The target is an S1 motif domain-containing protein from Pseudonocardiaceae, possibly a single domain of it.

Target sequence: MSPTENWREFVVAHADGGVLDGVVTRVLPFGAFVEVAPGMEGLLPTVGGTGPFAAGAAVAVRLDKLDVQNRRFSLTLA

Starting nanobody (VHH), numbered sequentially along the chain: QVQLVESGGALVQPGGSLRLSCAASGFTVRDHIMRWYRQAPGKEREWVAGMLRDSDITSYEDSVKGRFTISRDDARNTVYLQMNSLKPEDTAVYYCNVRIGRHYWGQGTQVTVSS

Predicted complex (target, then binder):
């Protein structure tokens, strides 16, 4: 299964709402990358003074904006 | 109110084709992810195909890839499932689905593939 096909399956399954269990993989000044499924990572931006994330922390998130051209997505806290 | 009405199910021979329709009301199909599911007797309902909102992006369950095609007619507010090269294991009740807060389902349409 190609990475493009995996991305399509994931967003068709989840982009109409629902809570996903994610794990922070990398902390950045502007947010964190969060893995929500094997090979499926999204950006959870810092919003309104959100405290620092820690790598390995569990977070509950929802898919937010999709970037179909680049096969990326952002997340929001659930 | 959200309504989904499936039609087009029939008895067909193996190798045959069918086109299912899902007429939607109470929402605009283009604005939502639309999905087909199926349920064979004694089995759990399983996902078959989906189409991303406002896009031509589609996804299929492995056993139907290359045989089934989901499509959308915005003018008729209708979703289709074109099923080709049908096999006895495709026998099931087929359901259209949309999630708007919660999942909505139609009543289903029976597809039977048998000699």
């Amino acid at each position: 299964m190609s990475p493009t096909e995996n991305w399509r399956e994931f967003v068709v399954a989840h982009a109409d709402g629902g809570v996903l269990d994610g794990v922070v993989t990398r902390v950045l000044p502007f947010g964190a990358f969060v893995e929500v499924a094997p090979g499926m990572e999204g950006l959870l931006p810092t919003v309104g003074g959100t405290g620092p994330f820690a790598a390995g922390a569990a977070v509950a998130v929802r898919l937010d904006k999709l970037d179909v051209q680049n096969r990326r997505f952002s997340l929001t806290l659930a | 109110q959200v309504q989904l009405v499936e039609s087009g199910g029939a008895l067909v021979q193996p190798g045959g084709s069918l086109r299912l329709s899902c007429a939607a009301s109470g929402f605009t199909v283009r604005d939502h992810i639309m999905r087909w599911y199926r349920q064979a007797p004694g089995k759990e309902r399983e996902w078959v195909a989906g189409m991303l909102r406002d896009s031509d992006i589609t996804s299929y369950e492995d056993s139907v890839k290359g045989r089934f095609t989901i499509s959308r007619d915005d003018a008729r507010n209708t979703v289709y499932l074109q099923m080709n090269s049908l096999k006895p294991e495709d026998t099931a009740v087929y359901y259209c689905n949309v999630r708007i807060g919660r999942h909505y389902w139609g009543q289903g349409t029976q597809v039977t593939v048998s000699s």

All structures and binding effects here are computed rather than measured, and may be mistaken.

## Variant 1: position 50

With phenylalanine in place of Gly50, in the binder's CDR2, predicted binding is greatly reduced. The glycine only grazes Val12 on a target helix, and the variant cannot be placed reliably on the target. There is probably too little room here for an aromatic ring.

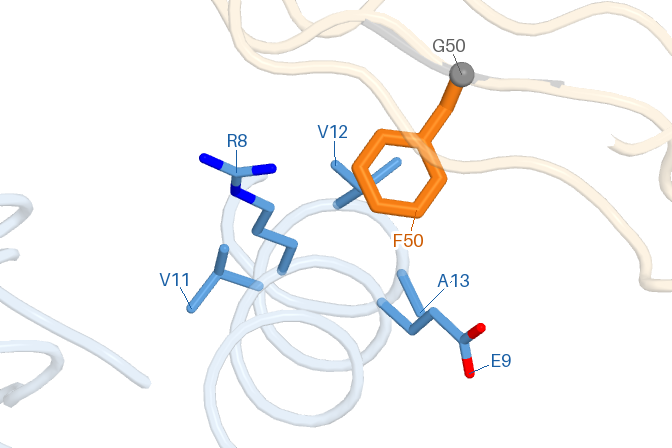
Phenylalanine in place of Gly50, overlaid on the earlier pose near target Val11, Val12 and Ala13, with the old side chain gray, the new one orange and target residues blue. Each close-up shows one of several predicted models, with close polar atoms joined by dashes; the text follows the consensus of the predictions, so the two can differ.

## Variant 2: position 59

Phenylalanine in place of the binder's Ser59, also in CDR2, comes out far behind the starting design in the prediction. The serine rests against target Glu9 and Val12, whereas the variant has no dependable binding mode. A large nonpolar ring may fit poorly so close to the helix and its charged glutamate.

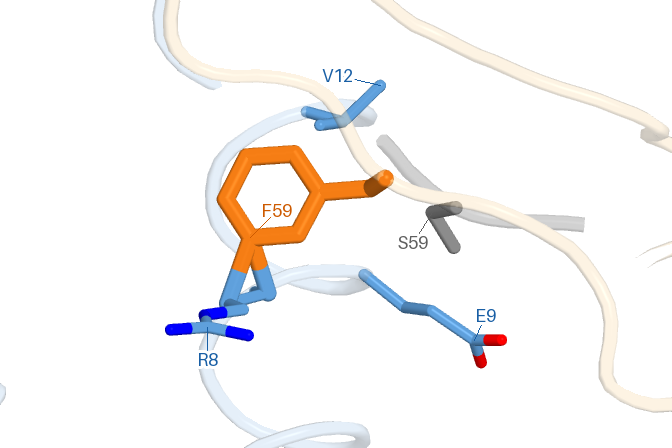
Phenylalanine in place of Ser59, with target Arg8, Glu9 and Val12.

## Variant 3: position 52

Predicted affinity is lower with tyrosine in place of the binder's Leu52. This CDR2 leucine lies on a hydrophobic patch formed by the target's helical Val11 and strand residue Leu66. With tyrosine the docking becomes uncertain, suggesting that the patch suits an aliphatic side chain better than a longer ring with a polar tip.

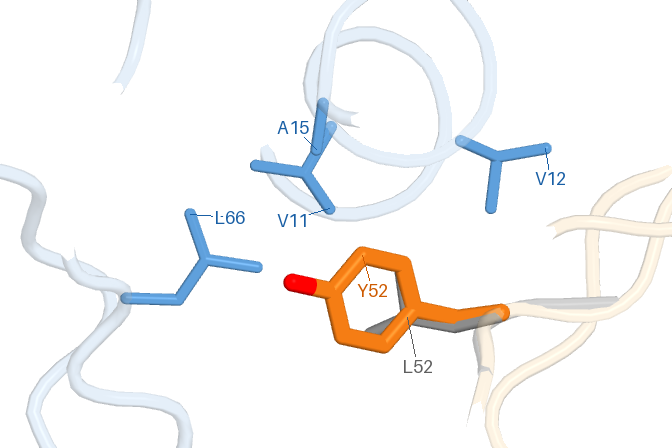
Tyrosine in place of Leu52, overlaid on the earlier pose near target Val11, Val12 and Leu66.

## Variant 4: position 52

A binder with glycine in place of Leu52 is much less likely to bind, by the model. Glycine has no side chain to cover target Val11 and Leu66, and no convincing complex emerges. Taken with the tyrosine result, this implies that the patch needs filling by a group of about leucine's size and shape.

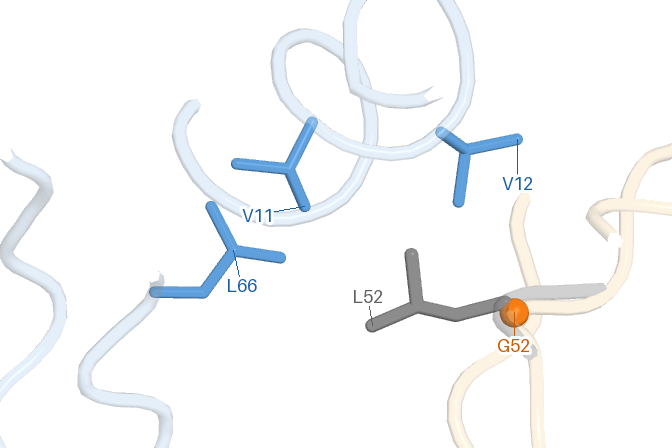
Glycine in place of Leu52, overlaid on the earlier pose near target Val11, Val12 and Leu66.

## Variant 5: positions 33, 57 and 100

The binder receives threonine in place of Ile33, valine in place of Ile57 and leucine in place of Ile100, and predicted binding is improved. In CDR1, Ile33 lies against target Val12, Ala15 and Asp16; Thr33 instead hydrogen-bonds to Asp16, including through the binder's backbone. Val57 in CDR2 keeps the contacts with target Arg8 and Val68, and position 100 in CDR3 has no stable target contact before or after.

Nearby binder residues trade partners. Arg35 loses its salt bridge to target Asp16 and gains a hydrogen bond to the Ala15 backbone, while Arg53 does the reverse. Leu52 now also reaches target Val12. No single substitution can be credited, and all three are carried forward.

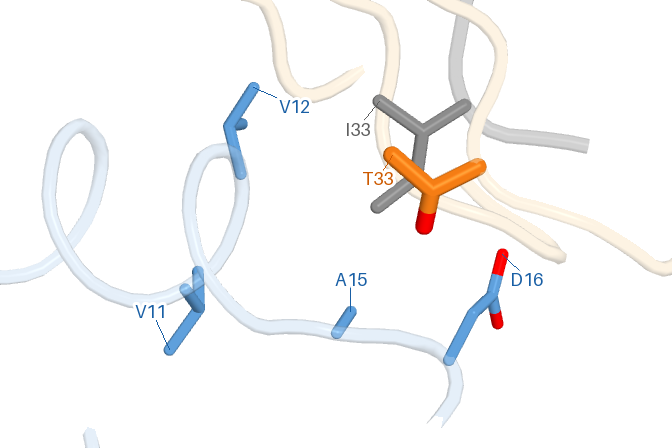
Threonine in place of Ile33, with target Val12, Ala15 and Asp16.

## Variant 6: positions 32, 33 and 57

Arginine in place of His32, valine in place of Thr33 and isoleucine in place of Val57 together come out ahead of variant 5 in the prediction. The binder's His32 only brushes target Asp16, and Arg32 makes no lasting contact. Val33, similar to threonine in shape but nonpolar, exchanges hydrogen bonding for close contact with target Ala15 and Asp16. Ile57 still meets target Arg8 and Val68.

The binder's Arg35 and Arg53 swap back: Arg35 lies against target Asp16 and regains the salt bridge, and Arg53 again bonds to the Ala15 backbone. The source of the gain cannot be isolated. This becomes the best design so far.

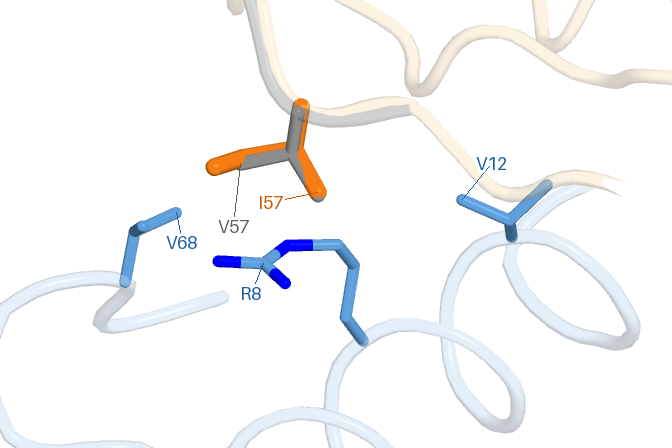
Isoleucine in place of Val57, with target Arg8, Val12 and Val68.

## Variant 7: positions 33, 35 and 103

Predicted affinity is far lower than for variant 6 with isoleucine in place of Val33, proline in place of Arg35 and valine in place of His103. The model finds no reliable arrangement. The binder's Val33 had contacted target Ala15 and Asp16, and His103 in CDR3 had only skimmed Asp16. Proline is a plausible cause, though untested alone: it cannot reproduce Arg35's salt bridge to target Asp16 or its hydrogen bonds to the Val12 and Ala13 backbone, and it may distort the binder.

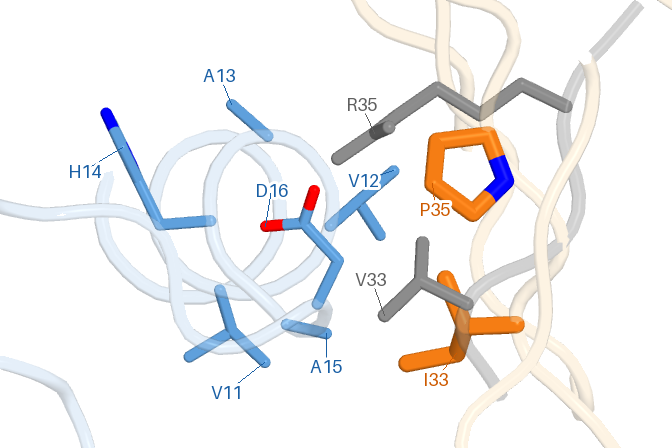
Proline in place of Arg35 and isoleucine in place of Val33, with target Val12, Ala13, Ala15 and Asp16.

## Variant 8: position 35

On its own, isoleucine in place of the binder's Arg35 sharply reduces predicted binding. No trustworthy complex is obtained. A hydrocarbon side chain can neither pair with target Asp16 nor donate hydrogen bonds to the backbone carbonyls at the end of the helix, so this site appears to need a positively charged donor.

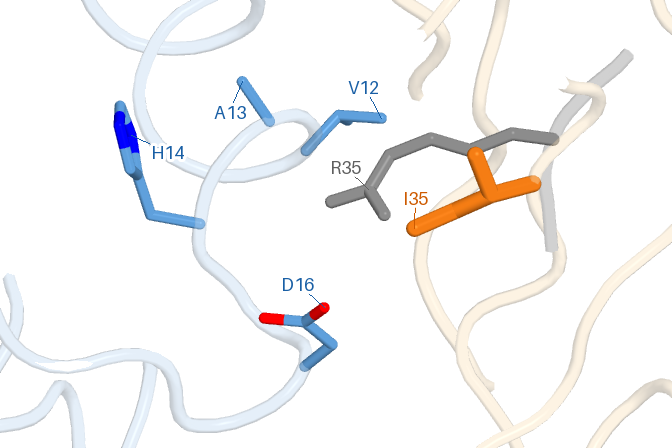
Isoleucine in place of Arg35, with target Val12, Ala13 and Asp16.

## Variant 9: positions 50, 52 and 103

This variant has isoleucine in place of Gly50, tyrosine in place of Leu52 and lysine in place of His103, and by the model it is far less likely to bind. Its position on the target is unresolved. In variant 6, Leu52 covers target Val11, Val12 and Leu66, while Gly50 and His103 sit at the margins of Val12 and Asp16, respectively. Tyr52 was unfavorable alone, and Ile50 may crowd the helix, but their shares cannot be separated from that of Lys103.

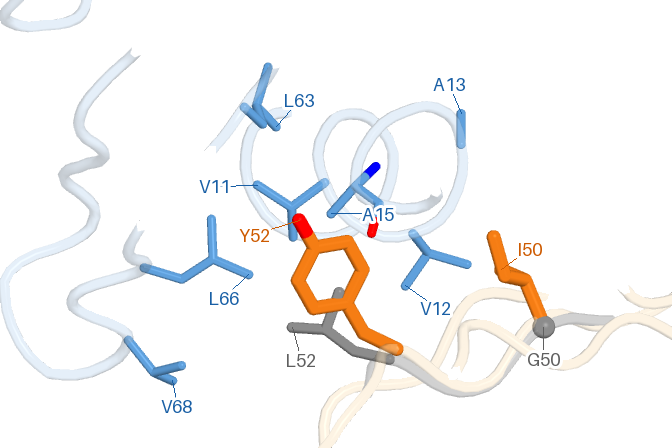
Tyrosine in place of Leu52 and isoleucine in place of Gly50, overlaid on the earlier pose near target Val11, Val12 and Leu66.

## Variant 10: positions 52, 53 and 59

Proline in place of Leu52, glutamate in place of Arg53 and threonine in place of Ser59 leave the binder far behind variant 6 in the prediction. The model does not settle on a bound structure. Proline may reshape CDR2 and uncover the hydrophobic patch. Arg53 had hydrogen-bonded to the backbone of target Ala15 and Asp64 and leaned on Leu66, whereas glutamate lacks its donors and brings negative charge near acidic residues. Threonine adds bulk where Ser59 met target Val12. Any of these could contribute.

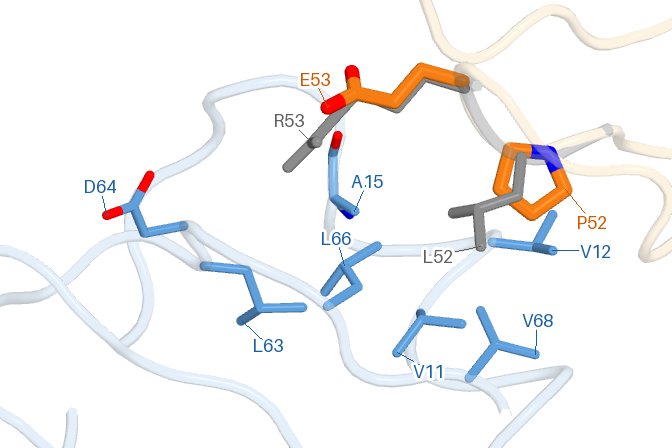
Proline in place of Leu52 and glutamate in place of Arg53, overlaid on the earlier pose near target Val11, Ala15, Asp64 and Leu66.

## Variant 11: position 35

With lysine in place of the binder's Arg35, predicted affinity is higher than for variant 6. Lysine keeps the salt bridge to target Asp16 and the hydrogen bond to the Ala13 backbone, but loses the bond to Val12 and the close packing against Asp16. The retained charge fits the inference drawn from isoleucine, although the contacts do not explain why lysine outperforms arginine. Lys35 is carried forward.

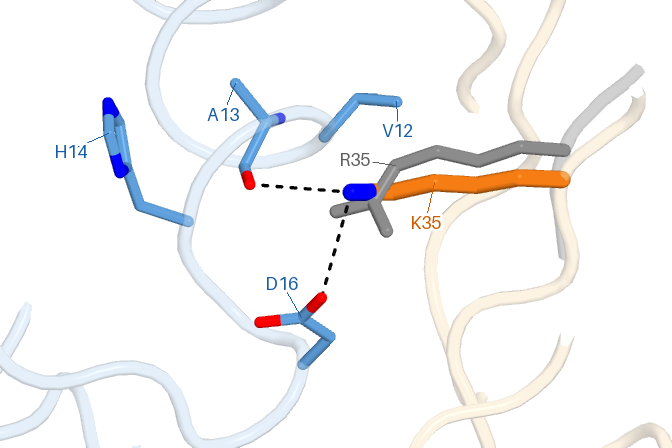
Lysine in place of Arg35, with target Val12, Ala13 and Asp16.

## Variant 12: position 59

Predicted binding falls steeply from that of variant 11 with isoleucine in place of the binder's Ser59. The serine sits against target Glu9 and Val12, and its replacement leaves the complex poorly defined. As with phenylalanine, a larger nonpolar group seems ill suited to this close approach to the helix.

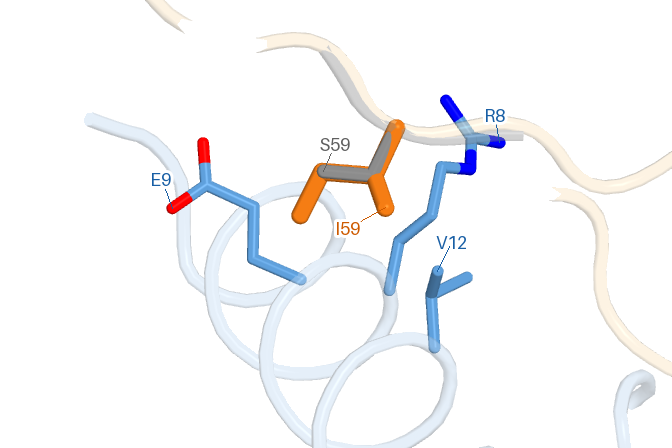
Isoleucine in place of Ser59, overlaid on the earlier pose near target Arg8, Glu9 and Val12.

## Variant 13: position 99

Glutamine in place of Arg99, in CDR3, makes the binder less likely to bind, by the model. Arginine lies against target Asp16, while glutamine contacts Gly17 instead. The binder's Val33 gains contact with target Val12 and a backbone hydrogen bond to Asp16, and Arg53 settles against Ala15, but Lys35 loses its salt bridge to Asp16. Weaker charge pairing around that aspartate may outweigh the added contacts.

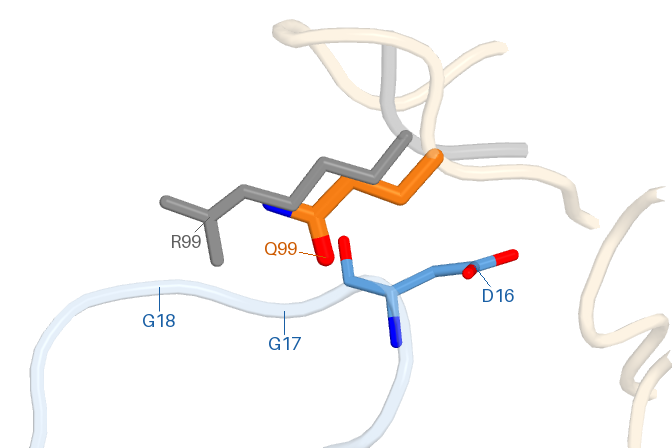
Glutamine in place of Arg99, with target Asp16, Gly17 and Gly18.

## Variant 14: positions 35, 52 and 59

Combining glutamine in place of Lys35, phenylalanine in place of Leu52 and glycine in place of Ser59 gives a much lower predicted affinity than variant 11. No credible docking results. Neutral glutamine cannot form a salt bridge with target Asp16, phenylalanine puts a ring on the Val11, Val12 and Leu66 patch, and glycine removes the side chain beside Glu9. Their individual effects are unknown.

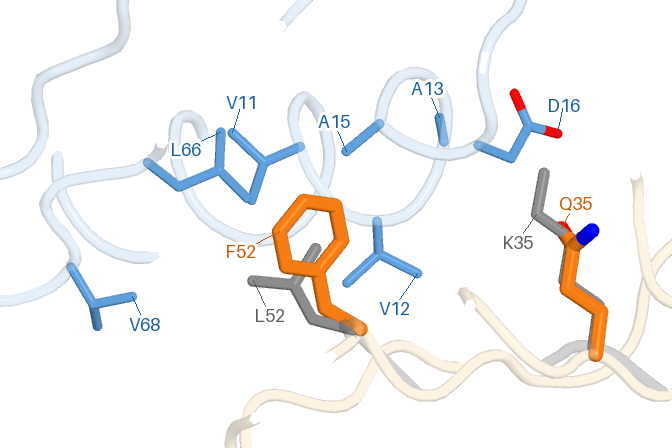
Phenylalanine in place of Leu52 and glutamine in place of Lys35, overlaid on the earlier pose near target Val11, Val12, Asp16 and Leu66.

## Variant 15: position 57

Valine in place of the binder's Ile57 comes out ahead of variant 11 in the prediction. Both side chains lie against target Arg8 and Val68, so the contacts offer no explanation for the preference. Tested alone here, the shorter side chain is favored, which suggests that variant 6 improved in spite of its isoleucine. Val57 joins the best design so far.

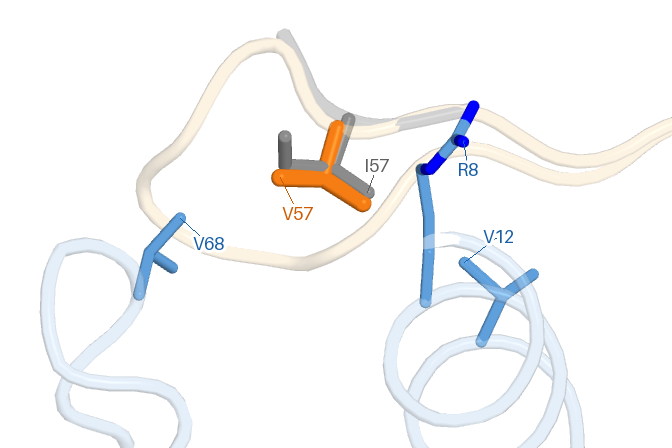
Valine in place of Ile57, with target Arg8, Val12 and Val68.

## Variant 16: position 53

Relative to variant 15, predicted binding is greatly reduced by asparagine in place of the binder's Arg53. Arginine hydrogen-bonds to the backbone of target Ala15 and Asp64 and rests on Leu66, whereas asparagine holds no consistent contact. It is probably too short to span the target's loop and strand, and it also lacks the positive charge.

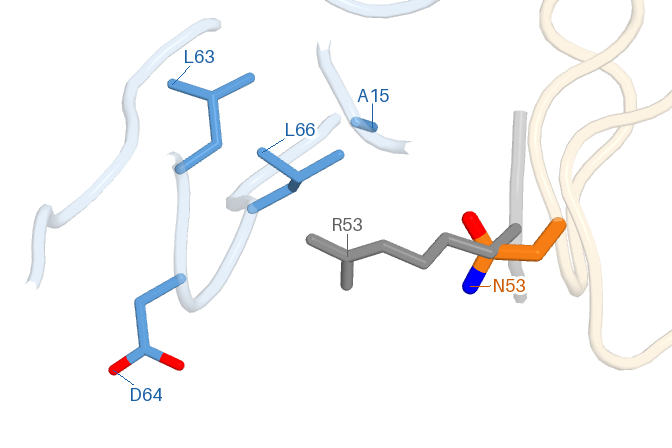
Asparagine in place of Arg53, with target Ala15, Asp64 and Leu66.

## What the predictions favor

The best design overall is variant 15, which has a confidently modelled interface and is predicted to bind far better than the start. It differs from the starting design at Arg32, Val33, Lys35, Val57 and Leu100.

Final sequence: QVQLVESGGALVQPGGSLRLSCAASGFTVRDRVMKWYRQAPGKEREWVAGMLRDSDVTSYEDSVKGRFTISRDDARNTVYLQMNSLKPEDTAVYYCNVRLGRHYWGQGTQVTVSS

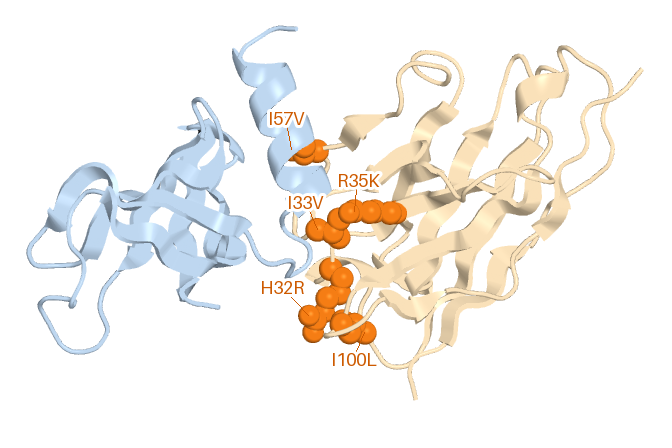
The whole final complex, with the target pale blue, the binder pale orange and side chains that differ from the start as orange spheres.

Around target Asp16, the predictions favor positive charge: lysine at binder position 35, which also bonds to the Ala13 backbone, and arginine at 99. Val33 lies alongside on target Ala15 and Asp16, though its own contribution is not isolated. Position 53 favors the long, hydrogen-bonding arginine that links the backbone of target Ala15 and Asp64. The binder's framework Lys65 forms salt bridges with target Glu5 and Glu9, but is never varied.

The target's nonpolar surface is best matched by modest aliphatic side chains, with leucine at binder position 52 over Val11, Val12 and Leu66, and valine at 57 against Arg8 and Val68. The binder's Gly50 and Ser59, close to the helix, are best left small. The predictions argue against bulk at those two positions, an aromatic ring or glycine at 52, and neutral replacements at 35, 53 or 99.